A nanobody against the helix-and-loop surface of S100 protein V2

This site on S100 calcium binding protein V2, from Cyprinoidei, posed the problem of binding a largely polar surface. Its helices and connecting loop are rich in threonine, asparagine and small residues, with few large hydrophobic groups to bury. A binder must fit such a surface closely and compensate for the water it displaces.

Target sequence: MATQYSELEKAINTLVTNFHGASPDNRPTLKVDEFKNLLSSQLPTLVKSDNFGEVLKQMGVKDGEGISFKHFWSLIQNLATTQHGLLSQEKLSKCTCLLL

Starting nanobody (VHH): EVQLVESGGGLVEAGGSLRLSCVASGLTSDNIIMAWFRQVPGQEREFVSHIVWISGFPYYADSVKGRFTISRDNAKNAMYLQMNELKPDDTAVYYCAARIVNTDFYGGPTEYAFWGQGTQVTVSS

Computed backbone of the complex, before any changes:
Amino acid sequence: MATQYSELEKAINTLVTNFHGASPDNRPTLKVDEFKNLLSSQLPTLVKSDNFGEVLKQMGVKDGEGISFKHFWSLIQNLATTQHGLLSQEKLSKCTCLLL
Amino acid sequence: EVQLVESGGGLVEAGGSLRLSCVASGLTSDNIIMAWFRQVPGQEREFVSHIVWISGFPYYADSVKGRFTISRDNAKNAMYLQMNELKPDDTAVYYCAARIVNTDFYGGPTEYAFWGQGTQVTVSS
């Protein structure tokens, strides 16, 4: 019987699979241009890449260092945290009547 | 029992176009990368392109970028390679391949474990 994954487990698998799909082989890290292609192709709405160099800096990628899955996850964590904050603020707006 | 079957190979003049197809059966995972490789007798197999199945995220070798387009059709369980501006150097046997990236949460990326029989592409000058 094939393994059945939950929707959250599928989401994790999707992140891992797309990270590895950014390069042609099983390397543990991505080159800068490979990572840029991953972001522009798969996260075009959530990642505004006017300054890709600043994105790498904020992720903690050092000069000459390949981009690891841990670096990618730090970006995902930041994006998810931002989205969570926006939804919380939106909820408060919709429930302004609760203060009365 | 994963099976990959290629089709669409043939003879074409330089500058022409050809579309390869790969029909997959028995693949039951969402974390699949499907790829095209090519091989000239006496040479090592060369990576051409791959596609992340769930997302449609493509990757191209530098030698084919801009000329080849990989795509997939979920309803038909099919992957395609549209080859434009063909050159004699593109002459090879083209293979469809698949790998499962992570079959459990403790495993790493896997090698391409599933291969088709190949389809011949010949580009005449």
């Amino acid at each position: 019987m094939a393994t059945q994954y939950s929707e959250l487990e599928k989401a994790i698998n999707t992140l891992v699979t797309n990270f590895h799909g950014a390069s042609p082989d099983n390397r543990p890290t991505l080159k800068v241009d490979e990572f840029k292609n991953l972001l522009s192709s798969q996260l075009p709405t959530l990642v505004k890449s006017d300054n890709f160099g600043e994105v790498l800096k904020q992720m903690g990628v050092k000069d000459g260092e390949g981009i690891s899955f841990k670096h990618f996850w730090s970006l995902i964590q930041n994006l998810a945290t931002t989205q969570h904050g926006l939804l919380s603020q939106e909820k408060l707006s919709k429930c302004t009547c609760l203060l009365l | 029992e994963v099976q990959l079957v290629e089709s669409g190979g043939g003879l074409v003049e330089a500058g022409g176009s050809l579309r390869l197809s790969c029909v997959a059966s028995g693949l039951t995972s969402d974390n699949i990368i499907m790829a095209w490789f090519r091989q000239v007798p006496g040479q090592e197999r060369e990576f051409v392109s791959h596609i992340v199945w769930i997302s449609g995220f493509p990757y191209y070798a530098d030698s084919v970028k801009g000329r080849f387009t990989i795509s997939r059709d979920n309803a038909k369980n099919a992957m395609y390679l549209q080859m434009n501006e063909l050159k004699p150097d593109d002459t090879a046997v083209y293979y469809c391949a698949a790998r499962i990236v992570n079959t459990d949460f403790y495993g790493g990326p896997t090698e391409y474990a599933f291969w088709g029989q190949g389809t011949q592409v010949t580009v005449s000058s």

The structures and binding effects described here all came from computation, not experiment. Numbering is sequential along each chain and follows no antibody scheme. Each variant was made from and compared with the reference, the best design up to that point, beginning with the starting nanobody.

1. The CDR2 mutation p.Tyr59Lys was predicted to diminish binding sharply. The tyrosine had rested against target Ala22, Ser23 and Pro24 and hydrogen-bonded to target Glu34. Lysine could in principle pair with that glutamate, but it lacks a flat ring. The variant could not be placed reliably, so lost packing is only a plausible cause.

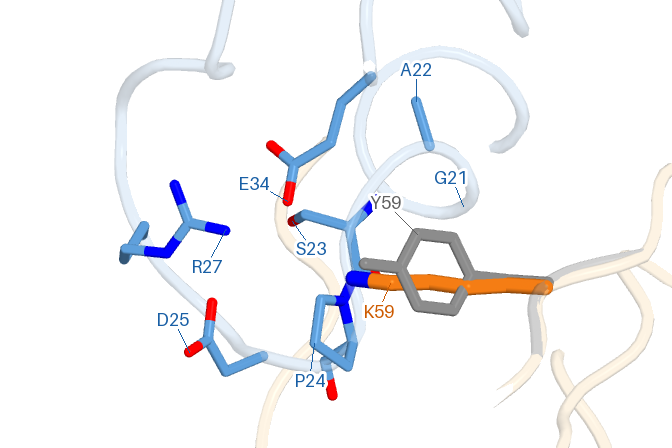
The p.Tyr59Lys variant laid onto the reference pose near target Ala22, Pro24 and Glu34, with the old side chain gray, the new one orange and target residues blue. In every panel, a dashed line is a polar contact in that particular model; the text counts only contacts that most of the models share.

2. With p.Phe105Glu in CDR3, predicted affinity stayed about the same. Neither side chain made lasting contact with the target, which probably explains why a charge could replace an aromatic ring here.

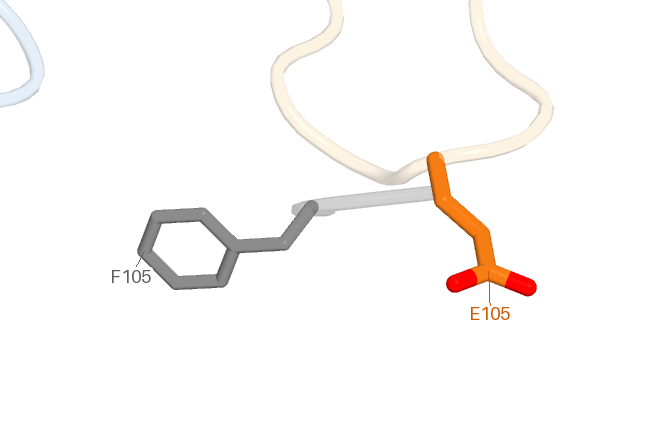
The p.Phe105Glu site, with the old binder laid onto the new pose and no target residue near enough to draw.

3. The CDR3 combination p.Val101Thr/p.Phe105Tyr/p.Pro109Leu left predicted binding essentially unchanged. Binder Thr101 added a hydrogen bond to target Thr17 but gave up valine's contact with target His20. Binder Leu109 touched that histidine but no longer target Asn26, while position 105 stayed disengaged. Elsewhere, binder Asn31 met target Asn13. Gains and losses may have cancelled.

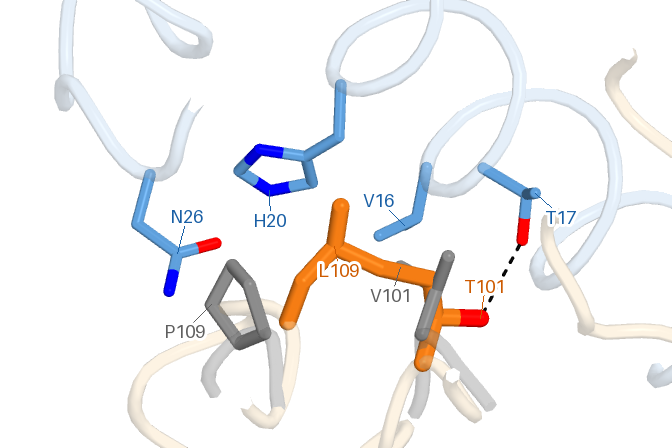
The p.Val101Thr/p.Pro109Leu mutations beside target Val16, Thr17, His20 and Asn26.

4. Predicted affinity fell steeply with p.Phe57Tyr in CDR2. The phenylalanine had nestled among target Gly21, Ala22, Asn37, Leu38, Ser41 and Gln42. Tyrosine kept these neighbours and added hydrogen bonds to the target backbone at Asn37 and Leu38, so the contacts alone do not explain the loss. Burying a hydroxyl there may have cost more than those bonds repaid.

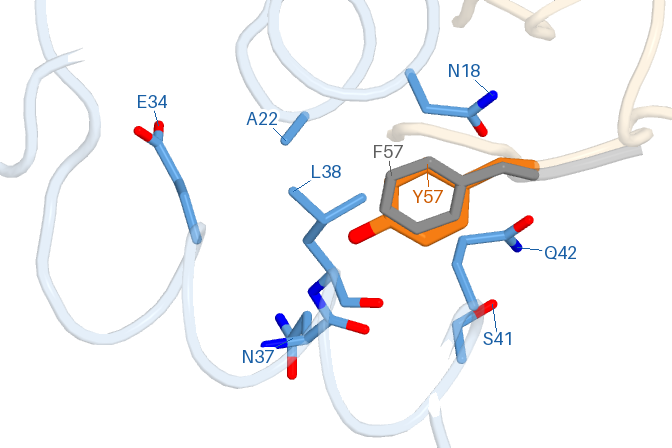
The p.Phe57Tyr mutation among target Ala22, Asn37, Leu38, Ser41 and Gln42.

5. For p.Ile54Phe, also in CDR2, the predicted effect was negative. Both side chains lay against target Thr14, and binder Asn31 and Ile33 gained contacts with target Asn13 and His20, respectively. No lost contact accounts for the result, though the larger ring may have fitted the helix less well.

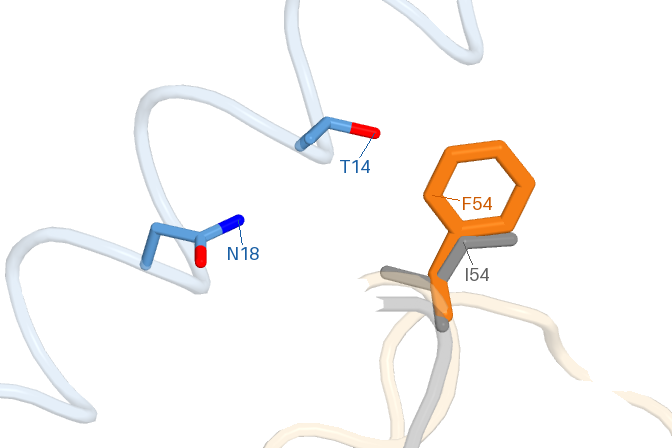
The p.Ile54Phe mutation beside target Thr14 and Asn18.

6. Predicted binding was weaker with p.Tyr59Gln. Glutamine still touched target Pro24 and hydrogen-bonded to the backbone of target Ala22, but lost the ring's broader packing and the bond to target Glu34. A flexible amide apparently covered this loop less effectively.

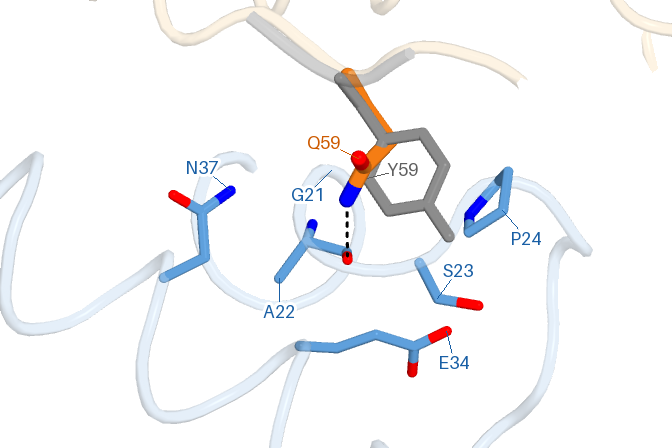
The p.Tyr59Gln mutation near target Ala22, Ser23, Pro24 and Glu34.

7. The CDR1 mutation p.Ile32Leu had a neutral predicted effect. Either isomer merely grazed target Thr17, so branching probably mattered little. A new contact between binder Asp30 and target Lys10 brought no evident benefit.

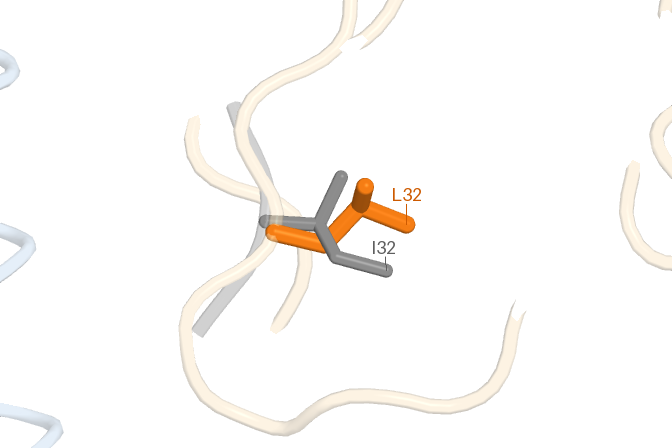
The p.Ile32Leu site, with no target residue close enough to draw.

8. Together, p.Ser55Gly/p.Tyr59Ile/p.Thr110Ala were predicted to diminish binding. In CDR2, Gly55 lost serine's hydrogen bond to target Asn18, and Ile59 retained target Ser23 and Pro24 but not Ala22 or Glu34. Binder Phe57 also lost touch with target Asn37 and Ser41. These losses seemingly outweighed a new backbone hydrogen bond from CDR3 Ala110 to target Asn26 and a contact between binder Asn31 and target Asn13, although no single mutation can be blamed.

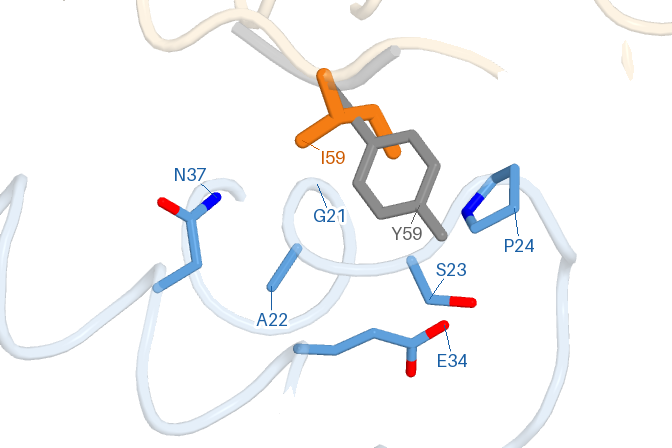
The p.Tyr59Ile mutation near target Ala22, Ser23, Pro24 and Glu34.

9. On its own, p.Pro109Leu left predicted affinity roughly level. Leucine lay against target His20 and Asn26 as proline had, suggesting that this CDR3 arrangement did not depend on proline's rigidity.

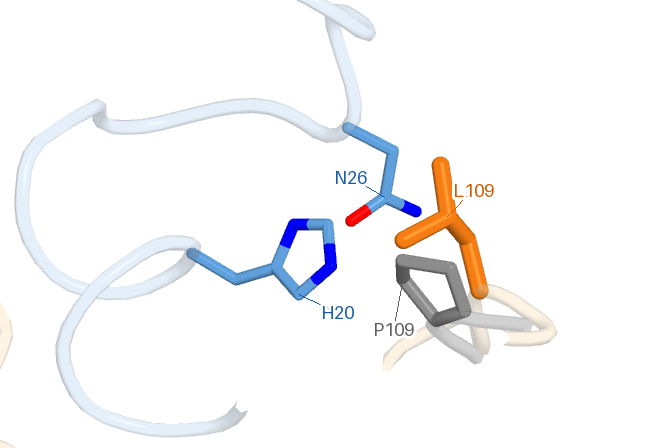
The p.Pro109Leu mutation beside target His20 and Asn26.

10. The predicted effect of p.Ser55Asn was strongly negative. The small serine hydroxyl had hydrogen-bonded to target Asn18, and the variant yielded no trustworthy binding geometry. Asparagine can also form hydrogen bonds, so its extra bulk or different reach may have been the difficulty.

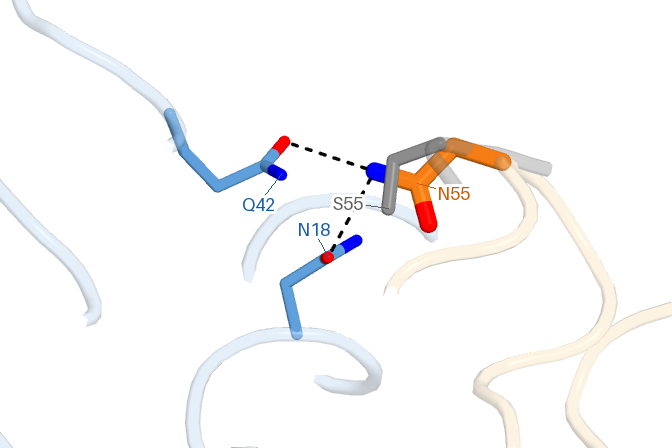
The p.Ser55Asn mutation near target Asn18 and Gln42.

11. With p.Asp30Leu/p.Val52Met/p.Phe105Leu, spanning all three CDRs, predicted binding was much weaker. No dependable complex emerged. In the reference, binder Asp30 had only brushed target Lys10 and binder Phe105 had been free, whereas binder Val52 sat against target Thr17, Asn18 and Gly21. Crowding by the longer methionine is therefore a reasonable suspicion, but that mutation was not isolated.

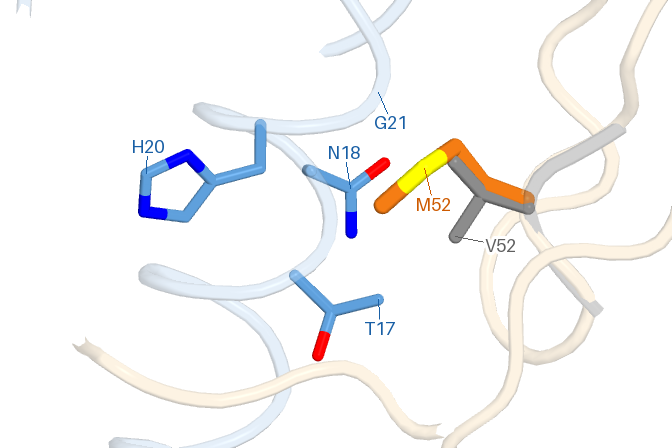
The p.Val52Met mutation, with the variant laid onto the reference pose, near target Thr17, Asn18, His20 and Gly21.

12. Predicted affinity fell sharply for p.Phe57Tyr/p.Thr103Leu/p.Asp104Ser, and its position on the target was uncertain. In CDR3, Thr103 had scarcely reached target Tyr5, and Asp104 had lacked a stable partner. Tyrosine at binder position 57 had been damaging alone in variant 4 and could have sufficed here.

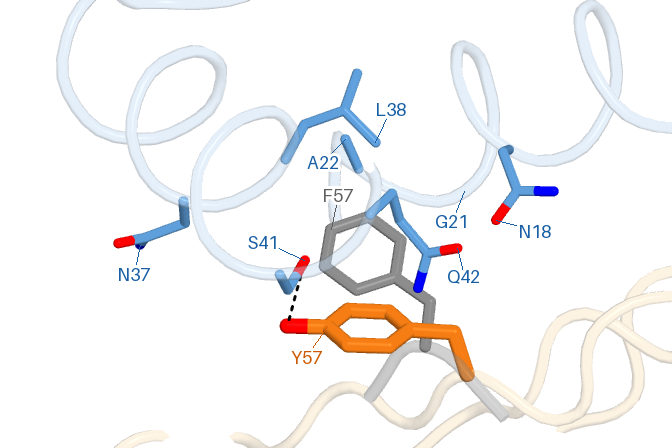
The p.Phe57Tyr mutation with target Gly21, Ala22, Asn37, Leu38, Ser41 and Gln42.

13. The CDR3 combination p.Arg99Val/p.Asp104Gln/p.Thr110Ile was predicted to boost binding and became the reference. Binder Val99 gave up arginine's hydrogen bond to target Asn26, which now bonded to binder Gln104 and the Phe105 backbone. Where threonine had only skimmed that asparagine, binder Ile110 lay against target His20, Pro24 and Asp25 and formed a main-chain hydrogen bond with Pro24. Binder Asp30 and Asn31 gained contacts with target Lys10 and Asn13, while binder Val101 and Pro109 lost their packing against target Thr17 and Asn26, respectively. CDR3 appeared to have resettled around the target loop, with no one mutation demonstrably responsible.

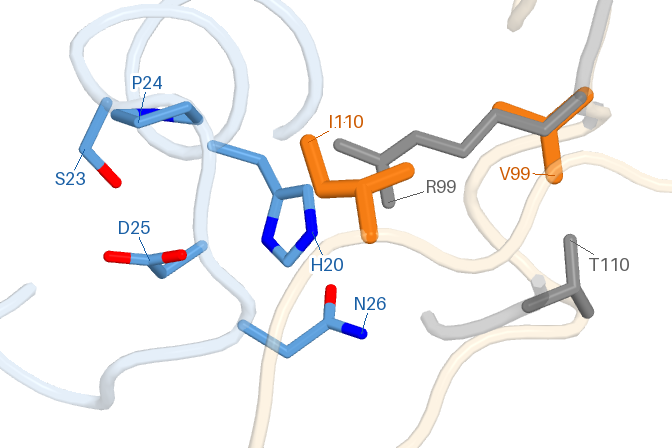
The p.Arg99Val/p.Thr110Ile mutations near target His20, Pro24, Asp25 and Asn26, with the old binder laid onto the new pose.

14. With p.Ile110Val, predicted affinity rose, and this variant became the reference. Valine kept the contact with target Asp25 but relinquished His20 and Pro24, including the main-chain bond. Binder Val101 regained target Thr17, the binder Gly108 backbone switched from the main chain of target Asn26 to its side chain, and binder Asp30 left target Lys10. The smaller residue touched less, but may have let its neighbours settle better.

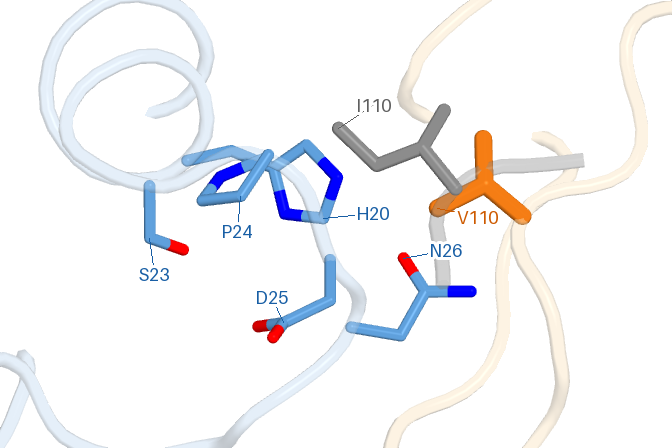
The p.Ile110Val mutation beside target His20, Pro24, Asp25 and Asn26.

15. The CDR3 mutation p.Tyr106Arg made predicted binding far weaker. Tyrosine had lain against target Arg27 and Pro28, whereas arginine found no steady partner, perhaps because like charges repelled. The backbones of binder Phe105 and Gly107 lost their hydrogen bonds to target Asn26, and binder Val101 lost target Thr17. New contacts from binder Asn31 and Val52 to target Thr17 and Gly21 did not compensate.

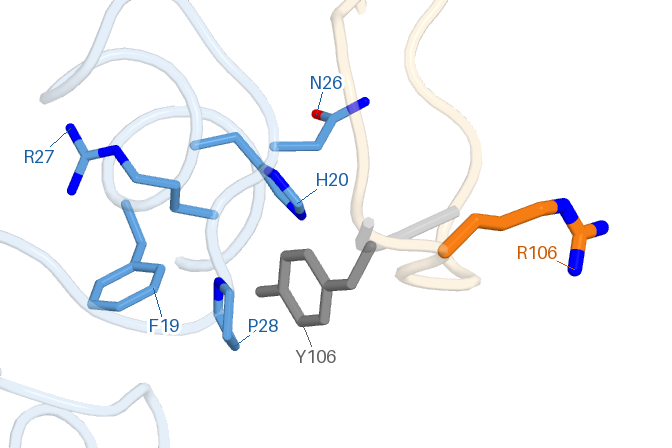
The p.Tyr106Arg mutation near target Asn26, Arg27 and Pro28.

16. For p.Ile32Ala/p.Ile54Gln/p.Phe57Thr, the predicted effect was large and negative. No convincing pose was found. Binder Ile32 had been peripheral, but Ile54 had covered target Thr14 and the Phe57 ring had reached from target Gly21 across to Leu38 and Gln42. Loss of hydrophobic packing in CDR2 is a likely cause, though the contributions cannot be separated.

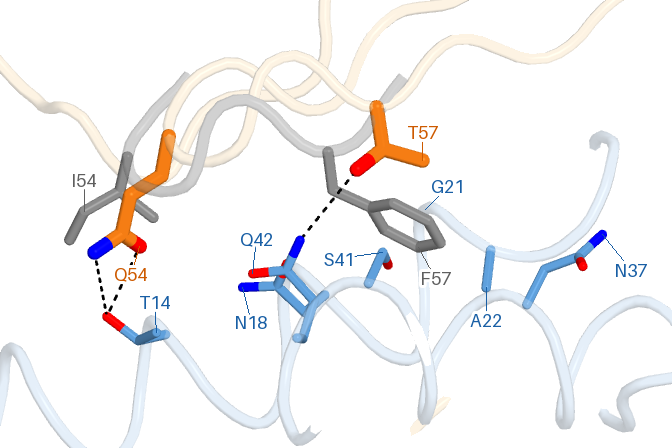
The p.Ile54Gln/p.Phe57Thr mutations near target Thr14, Gly21, Ala22, Asn37 and Gln42.

17. Predicted affinity fell greatly with p.Phe105Trp. The backbone hydrogen bond from this position to target Asn26 disappeared, as did the contact between binder Ile54 and target Thr14. Position 105 had tolerated glutamate and tyrosine while disengaged. With its backbone now in the interface, a bulky indole may have disturbed the loop.

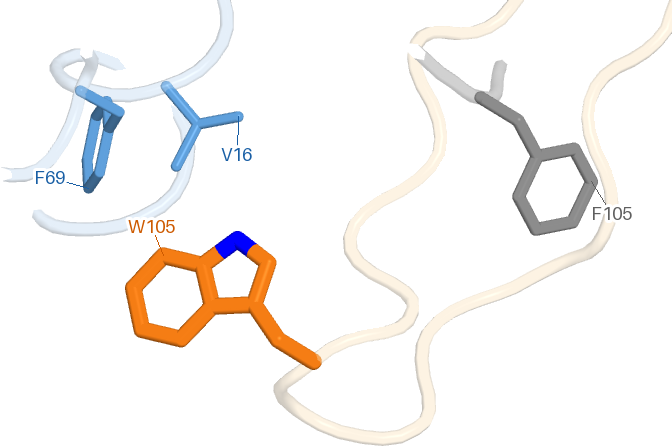
The p.Phe105Trp mutation near target Val16 and Phe69, with the old binder laid onto the new pose.

The best design overall was variant 14, carrying p.Arg99Val/p.Asp104Gln/p.Thr110Val relative to the start. Its predicted binding was stronger than the starting nanobody's, and its interface was modelled with moderate confidence.

Final sequence: EVQLVESGGGLVEAGGSLRLSCVASGLTSDNIIMAWFRQVPGQEREFVSHIVWISGFPYYADSVKGRFTISRDNAKNAMYLQMNELKPDDTAVYYCAAVIVNTQFYGGPVEYAFWGQGTQVTVSS

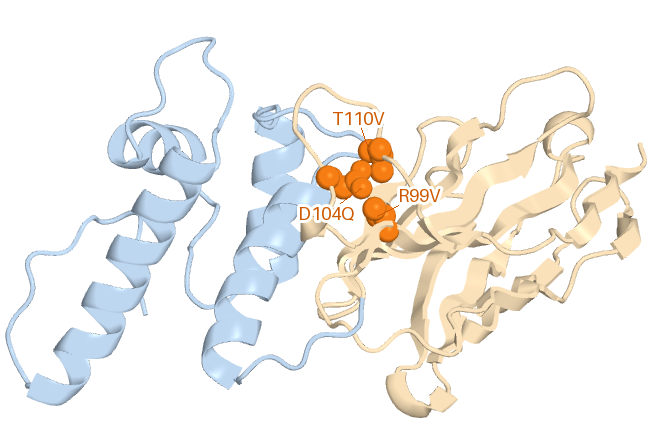
The final complex, with the target pale blue, the binder pale orange and side chains that differ from the start as orange spheres.

For this target, the predictions favored a closely fitted CDR2: compact aliphatic Val52 and Ile54 against the target helix from Thr14 to Asn18, a small Ser55 hydroxyl for target Asn18, a nonpolar Phe57 ring between target Ala22 and Leu38, and aromatic Tyr59 over target Ala22 to Pro24. The tyrosine's bond to target Glu34 was absent from the final model, so its ring may matter more than its hydroxyl. Binder Thr28, Phe47 and His50 also made contact but were never varied.

In CDR3, they favored a loop that surrounded target Asn26 with hydrogen bonds from Gln104 and the backbone at 105 and 107 to 109. This arrangement came with valine at 99, Val101 against target Thr17 and His20, aromatic Tyr106 against target Arg27 and Pro28, and valine rather than isoleucine at 110, beside target Asp25. The predictions argued against extra bulk at binder positions 54 and 55, a hydroxyl at 57, loss of the ring at 59, arginine at 106, and tryptophan at 105 once that loop was engaged.